Side-chain recognition between a nanobody and a BLUF domain protein

The target is a BLUF domain-containing protein from Erythrobacteraceae, possibly a single domain of it: MQGSRLHQLVYVSTAAKLDEGDIAAILATAQRRNESQEITGFLLYNGRNFLQLVEGDEARLLNLCARLANDPRHTGMVITSNIAIEERAYPDWTMNLIGWVDDVDTRMARISERIGDRLNNDVQRFVLNFAALN

The starting binder is a nanobody of 118 residues: QVQLQESGGGLVQAGGSLRLSCAASGSVFSFYYSGWYRQAPGKEREFVAAIFDNGGTNYADSVKGRFTISRDNAKNTVYLQMNSLKPEDTAVYYCAVIGKGDLFDTYWGQGTQVTVSS

A model of the two together, with the target as the first chain:
Amino acid sequence: MQGSRLHQLVYVSTAAKLDEGDIAAILATAQRRNESQEITGFLLYNGRNFLQLVEGDEARLLNLCARLANDPRHTGMVITSNIAIEERAYPDWTMNLIGWVDDVDTRMARISERIGDRLNNDVQRFVLNFAALN
Amino acid sequence: QVQLQESGGGLVQAGGSLRLSCAASGSVFSFYYSGWYRQAPGKEREFVAAIFDNGGTNYADSVKGRFTISRDNAKNTVYLQMNSLKPEDTAVYYCAVIGKGDLFDTYWGQGTQVTVSS
Repeated sequence: MQGSRLHQLVYVSTAAKLDEGDIAAILATAQRRNESQEITGFLLYNGRNFLQLVEGDEARLLNLCARLANDPRHTGMVITSNIAIEERAYPDWTMNLIGWVDDVDTRMARISERIGDRLNNDVQRFVLNFAALN
Repeated sequence: QVQLQESGGGLVQAGGSLRLSCAASGSVFSFYYSGWYRQAPGKEREFVAAIFDNGGTNYADSVKGRFTISRDNAKNTVYLQMNSLKPEDTAVYYCAVIGKGDLFDTYWGQGTQVTVSS
């Protein structure tokens, strides 16, 4: 019998001053890295803060977080959840940037639909709190 | 802006207890998330305990059953009750919060030393 240590990790951070080209570059790098390391997840960016959910091997996720903590494109990184999971919530998402819409009601509906009800209650509520910001 | 101050650290014998506090100053508001982290000399900072705005809690395996996180929303203060302390709990303890006053900005405290002697 072999053990798999799949984990789901959420962090929040504050972006440096970034433009759309910077965001595109971040996403491209994350997708390439995540595919090679079998990491899945999504990214939210409200123009000031990042919220990222990542799933994969715990050791790889922790190594990723150690590198991200020193990335100058953001500061103040807080890992708010790191839990063991039996299966990925988003197995087909190498890194999905979920689009941000200014209208709060539309934004909440879009994000809720995209993430579904696959997260535990505390994590899902936390993500939706992020989405509800003006 | 929110500023955080941890207190309640100190020297305690193994098996003893301490209660840490993390008080927010500046803008008064509640928290989306509050968490305690610790860093021992020569080690990476590690997660200890968290409480979300709905009251849900999460703990590191190494502290489950010994530590309890709680909060007092009226005082904008988060607590960590640490019981049955062990020498391996020795570390600087940091609190981090995500406050409801400023988008989703993250704030860290300065840290408070906990030393557990055998």

The site combines target strands bearing V12, N49 and V78 to I83, a helical stretch from D122 to F130, and loops carrying R48 and L133. At the outset, the binder's CDR1 reaches both strand and helix, and CDR2 meets the target's D122, R125 and F126. CDR3 places F104 among the target's V12, F126, F130 and L133, while framework residues Y37 and W108 rest against the target's V78.

Every structure here is computed, and every statement about binding comes from prediction rather than measurement. Residues are numbered sequentially along each chain, not by an antibody scheme. Each variant carries one or two swaps in the binder and is compared with the baseline, the best design up to that point.

For the N54D variant, the predicted strength of binding shrinks. In CDR2, N54 donates a hydrogen bond to the target's D122 and lies against its R125. Aspartate keeps the R125 contact but loses the bond. The likely reason is that an amide can donate hydrogen to a carboxylate, whereas a second carboxylate cannot. The baseline keeps N54.

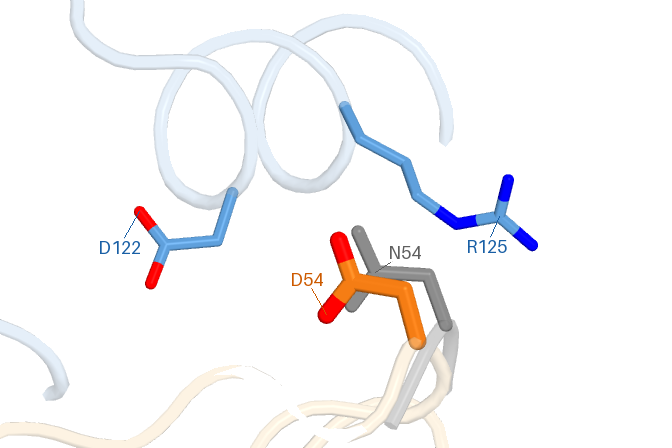
N54D beside the target's D122 and R125, with the old side chain in gray, the new one in orange and target residues in blue. Throughout, dashed lines are the polar contacts of just the one model drawn; the description keeps to bonds found in a majority of the models.

The F52Y variant is predicted to bind better than the baseline. This CDR2 ring lies against the target's D122 and F126. Tyrosine preserves both contacts and adds a hydrogen bond to the backbone of the target's T80, so the hydroxyl appears to let one side chain bridge helix and strand. Y52 enters the baseline.

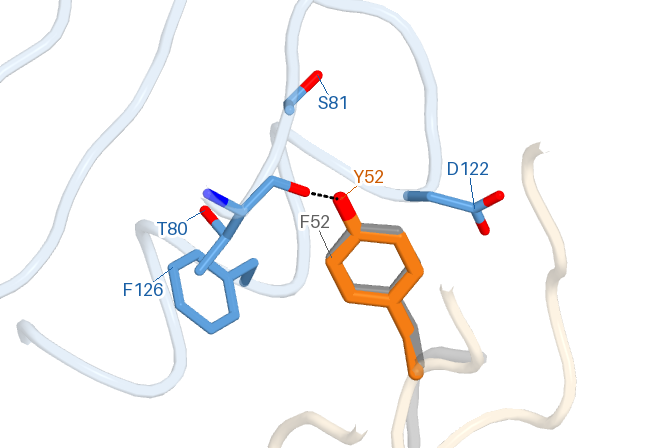
F52Y with the target's T80, S81, D122 and F126.

Predicted affinity after D105E is greatly reduced. In CDR3, D105 forms a salt bridge with the target's R48 and a hydrogen bond with its N49. Glutamate, one methylene longer, keeps only the salt bridge. The binder's F104 also loses side-chain contact with the target's N49, and T106 parts from the target's V12. Despite new contacts elsewhere, the extra length seems to unsettle the loop in this design, and D105 stays.

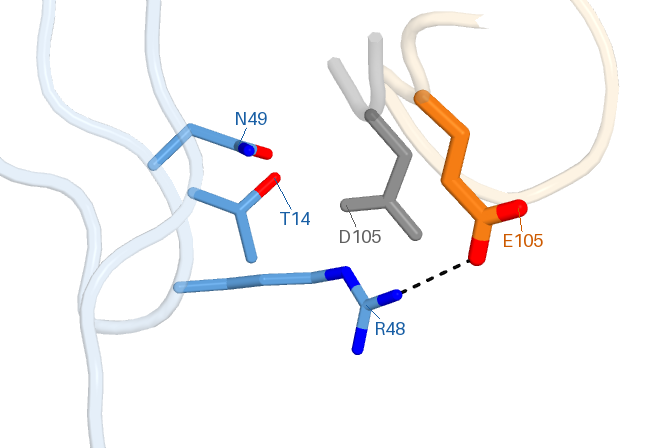
D105E with the target's T14, R48 and N49.

Against the baseline carrying Y52, N54D is predicted to leave a poorer binder. Aspartate now forms a salt bridge with the target's R125, but it also puts a negative charge next to the target's D122, where asparagine makes a hydrogen bond. The new attraction apparently fails to cover that cost, and the swap is dropped.

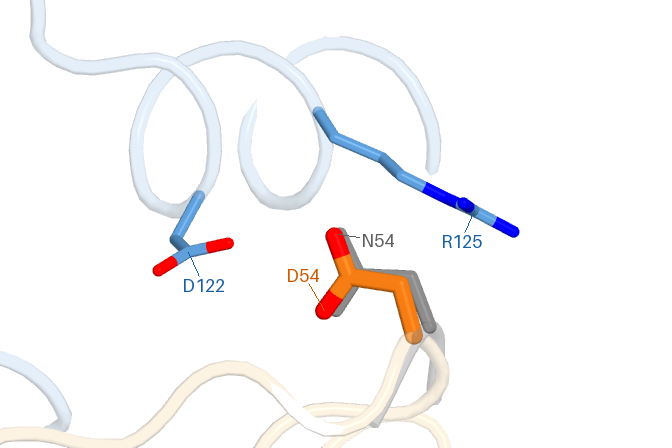
N54D in the Y52 design, with the target's D122 and R125.

For the Y33R variant, computed binding strength falls steeply. In CDR1, Y33 covers the target's V78, T80 and F126, a largely nonpolar patch. The arginine variant yields no reliable binding arrangement, so its contacts cannot be read. Burying a charge on such a surface is a plausible cause, and the baseline stands.

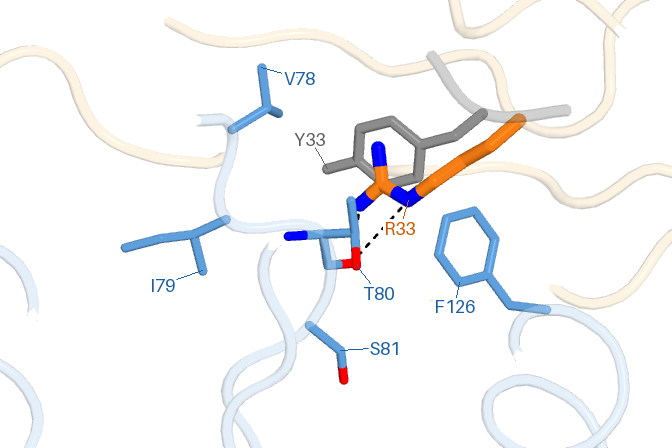
Y33R with the target's V78, I79, T80, S81 and F126.

The A96M variant compares far worse with the baseline in predicted binding. At the base of CDR3, alanine and methionine both touch the target's V78. With methionine, however, the binder's Y33 loses V78, I98 loses the target's V12, and F104 loses its backbone hydrogen bond to the target's N49. The larger side chain probably pushes its neighbors out of place. A96 is retained.

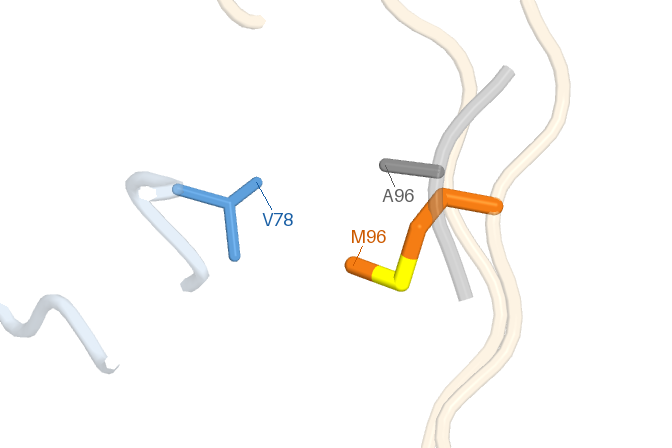
A96M with the target's V78.

Predicted affinity after Y33V is improved. Valine gives up the target's V78 but still meets T80 and F126. Around it, the binder's Y32 trades the target's L133 for F126, and framework residues E44 and F47 reach the target's A66 and I79, though two hydrogen bonds elsewhere disappear. A compact nonpolar side chain may let the surfaces settle together differently. V33 joins Y52 in the baseline.

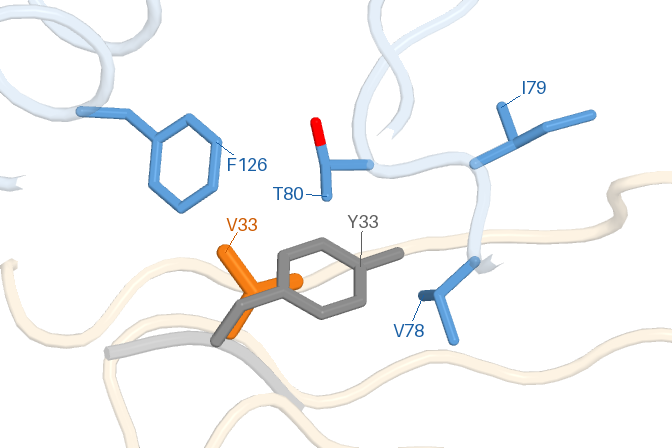
Y33V with the target's V78, I79, T80 and F126.

Y52R/N58L is predicted to make a much poorer binder. The pair removes the bridging tyrosine along with N58, which hydrogen-bonds to the backbone of the target's T80 and N82 and touches its S81 and I83. Leucine cannot make those side-chain bonds, and arginine would bring a charge beside the target's F126. No dependable complex emerges, and neither swap can be singled out. Both are discarded.

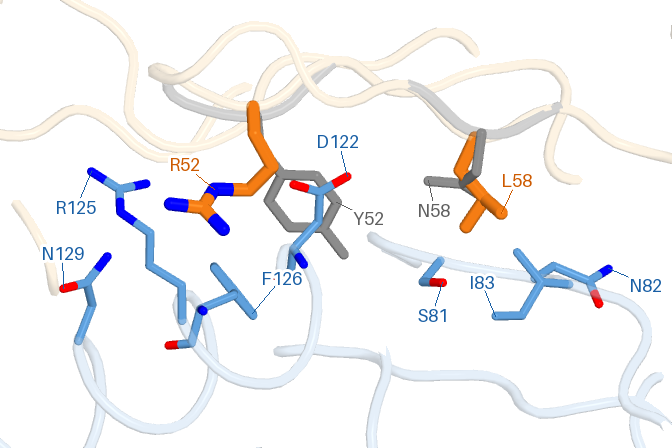
Y52R/N58L laid onto the earlier design's pose, with the target's S81, N82, I83, D122, R125, F126 and N129.

For N54D on the V33 baseline, the predicted strength of binding declines. Aspartate again pairs with the target's R125 while facing the like charge of its D122. The consistent result suggests that this position is better served by a neutral donor, and N54 remains.

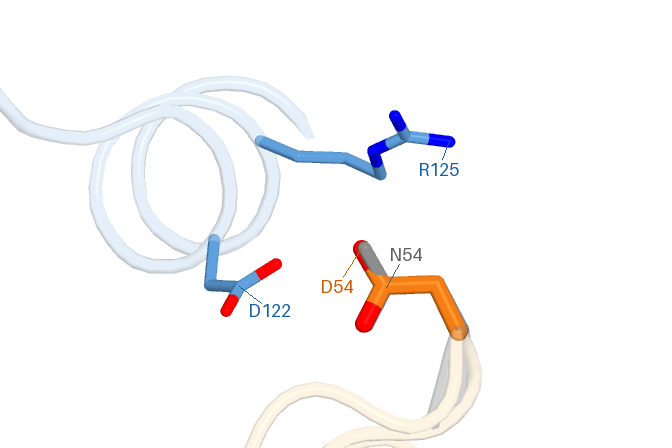
N54D in the V33 design, with the target's D122 and R125.

Set against the same baseline, D105E is computed to bind about equally well. Here D105 begins with only the salt bridge to the target's R48, and glutamate holds no lasting contact. The contacts do not fully explain why the swap costs so much less than before, although there is now no hydrogen bond to the target's N49 to lose. D105 is kept.

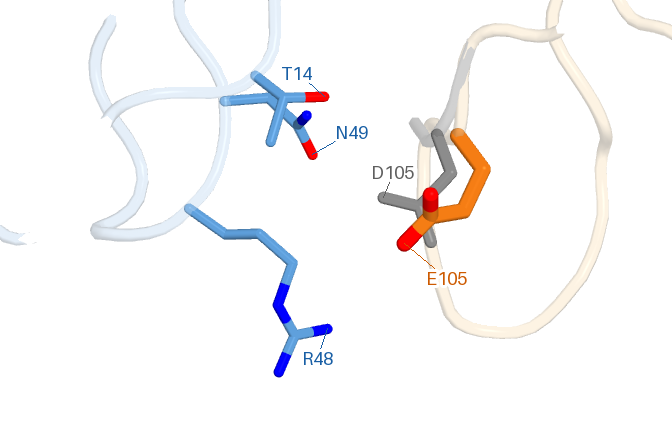
D105E in the V33 design, with the target's T14, R48 and N49.

Predicted affinity after N58Q/D105W is sharply reduced, and the complex cannot be modelled with confidence. Glutamine lengthens the amide that bonds to the target's strand, while tryptophan replaces the acid facing the target's R48 with a bulky ring. Either could be responsible, and neither is carried forward.

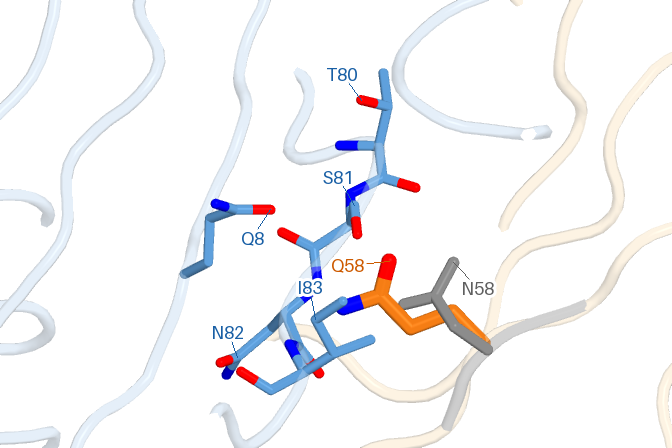
N58Q laid onto the earlier design's pose, with the target's Q8, T80, S81, N82 and I83.

Relative to the baseline, D53W is predicted to leave a far weaker binder. The aspartate forms a salt bridge with the target's R125, whereas tryptophan merely rests against the target's N129. The binder also loses a salt bridge from D61 to the target's R5 and a contact from I98 to the target's F126. Added surface seems a poor substitute for matched charge here, so D53 stays.

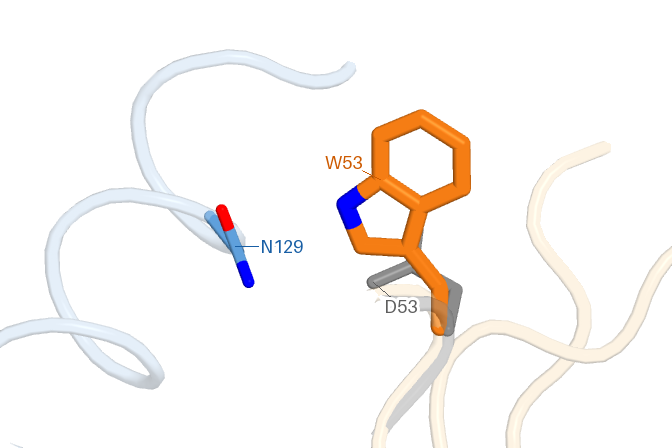
D53W with the target's N129, the old binder laid onto the new pose.

For the Y52I variant, modelled binding strength drops heavily. Isoleucine still touches the target's D122 but reaches neither F126 nor the T80 backbone. The binder's N58 loses its own bond to that backbone and its contact with the target's I83. Nonpolar character alone appears insufficient without the ring's reach, and Y52 remains.

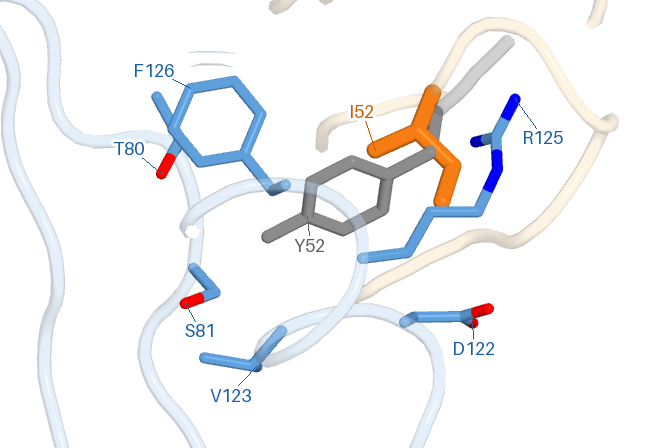
Y52I with the target's T80, S81, D122, V123, R125 and F126.

The Y59F variant is predicted to be roughly equivalent to the baseline. Either ring only grazes the target's N82, so this hydroxyl, unlike that of the binder's Y52, seems to have no role in recognition. The swap is not adopted.

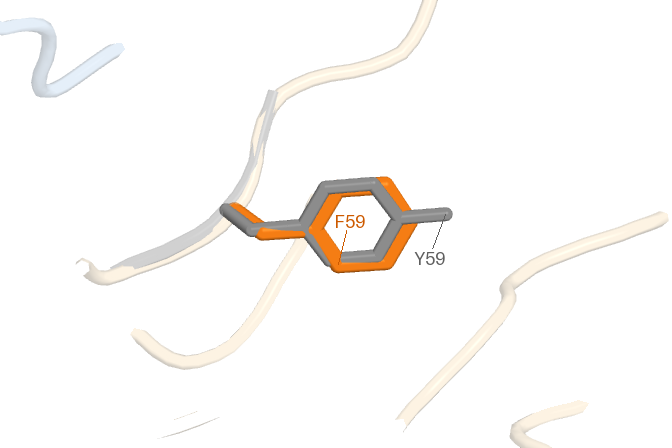
Y59F, with no target residue close enough to be drawn.

Predicted affinity after G56L is reduced. Glycine in CDR2 scarcely meets the target's D122. Leucine makes a fuller contact, but a hydrocarbon offers a carboxylate little, and the binder's N58 again loses its holds on the target's T80 and I83. The bulk may displace the loop from the strand. G56 is retained.

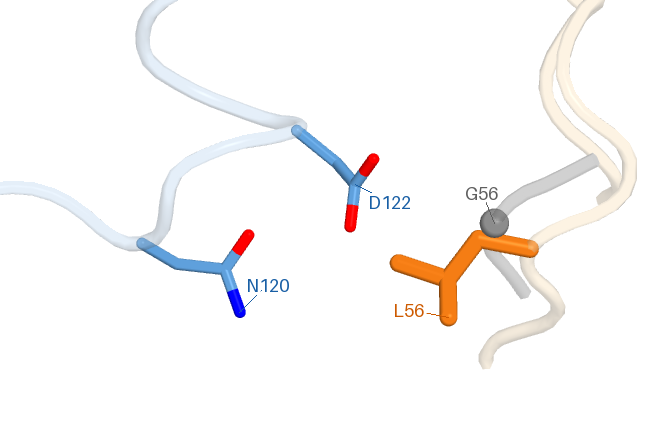
G56L with the target's N120 and D122.

V33P/D102N is predicted to give a much poorer binder. Proline loses valine's contacts with the target's T80 and F126, and at 102 in CDR3, a faint contact with the target's L133 vanishes. The whole binder shifts, and its Y37, N54 and N58 each lose a contact. Proline's backbone constraint is a reasonable suspect, but the pair does not isolate it. Both swaps are dropped.

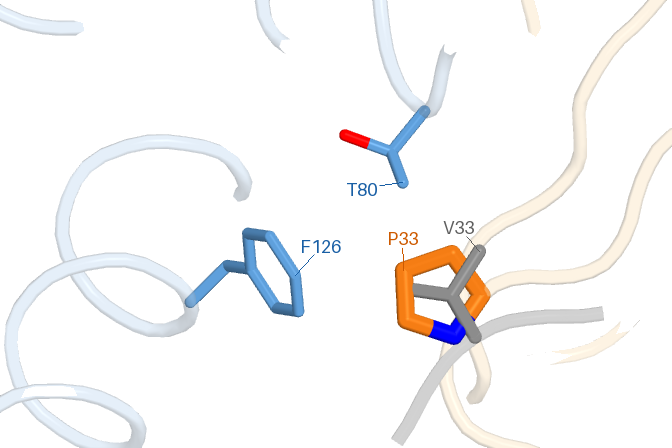
V33P with the target's T80 and F126.

For the V33I/D102L variant, the predicted strength of binding shrinks. Isoleucine meets the target's T80 and F126 just as valine does, and leucine only brushes the target's L133 and N134. The binder's A50 loses the target's T80, but that also happens with the harmless Y59F. The contacts leave this result unexplained, and the baseline holds.

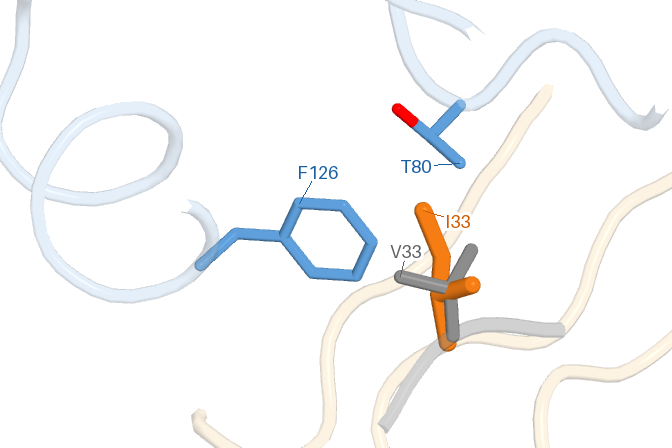
V33I with the target's T80 and F126.

The D102R/L103S variant is predicted to bind better than the baseline. Arginine lightly touches the target's L133 and N134, while serine exchanges leucine's contact with the target's R48 for glancing ones with R48, N49 and L133. The binder's W108 gains contact with the target's M77. Neither new side chain makes a salt bridge or hydrogen bond to the target, so the gain may come from how CDR3 sits, and it cannot be assigned to either swap. Both enter the baseline.

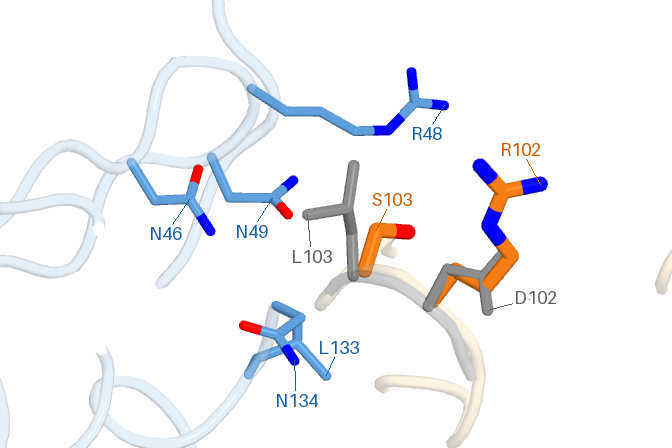
D102R/L103S with the target's N46, R48, N49, L133 and N134.

The best design overall carries Y33V/F52Y/D102R/L103S. Its interface is modelled with confidence, and it is predicted to bind far better than the starting nanobody: QVQLQESGGGLVQAGGSLRLSCAASGSVFSFYVSGWYRQAPGKEREFVAAIYDNGGTNYADSVKGRFTISRDNAKNTVYLQMNSLKPEDTAVYYCAVIGKGRSFDTYWGQGTQVTVSS

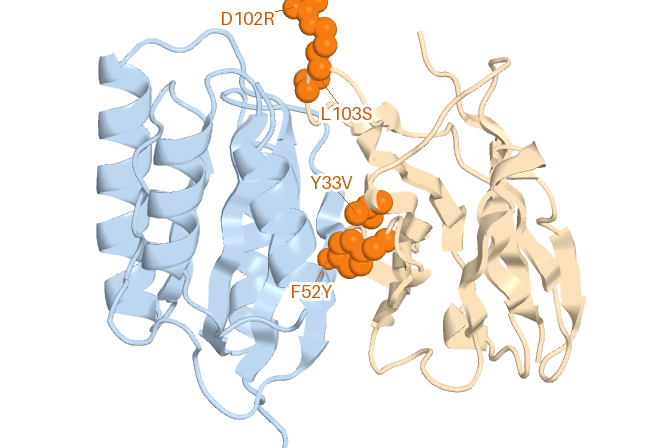
The whole final complex, with the target in pale blue, the binder in pale orange and the side chains that differ from the start as orange spheres.

The predictions favor a binder that covers the target's nonpolar patch around V12, V78 and F126 and makes well-placed polar contacts at its edges. Binder position 52 does best with tyrosine, spanning the target's F126 and T80 backbone. Position 33 does best with compact valine, and 96 with alanine. The binder's I98, F104, T106 and W108 complete the cover, and its N58 bonds to the target's strand, although none of these is varied alone.

Along the helix, the predictions favor an acid at binder position 53 for the target's R125 and a neutral amide at 54 for its D122. On the other side, they favor keeping aspartate at 105 opposite the target's R48, since glutamate is at best equivalent, and taking R102 and S103 as a pair. Position 59 tolerates loss of its hydroxyl. They disfavor arginine at 33, isoleucine at 52, an acid beside the target's D122, and bulky replacements at 53, 56 or 96.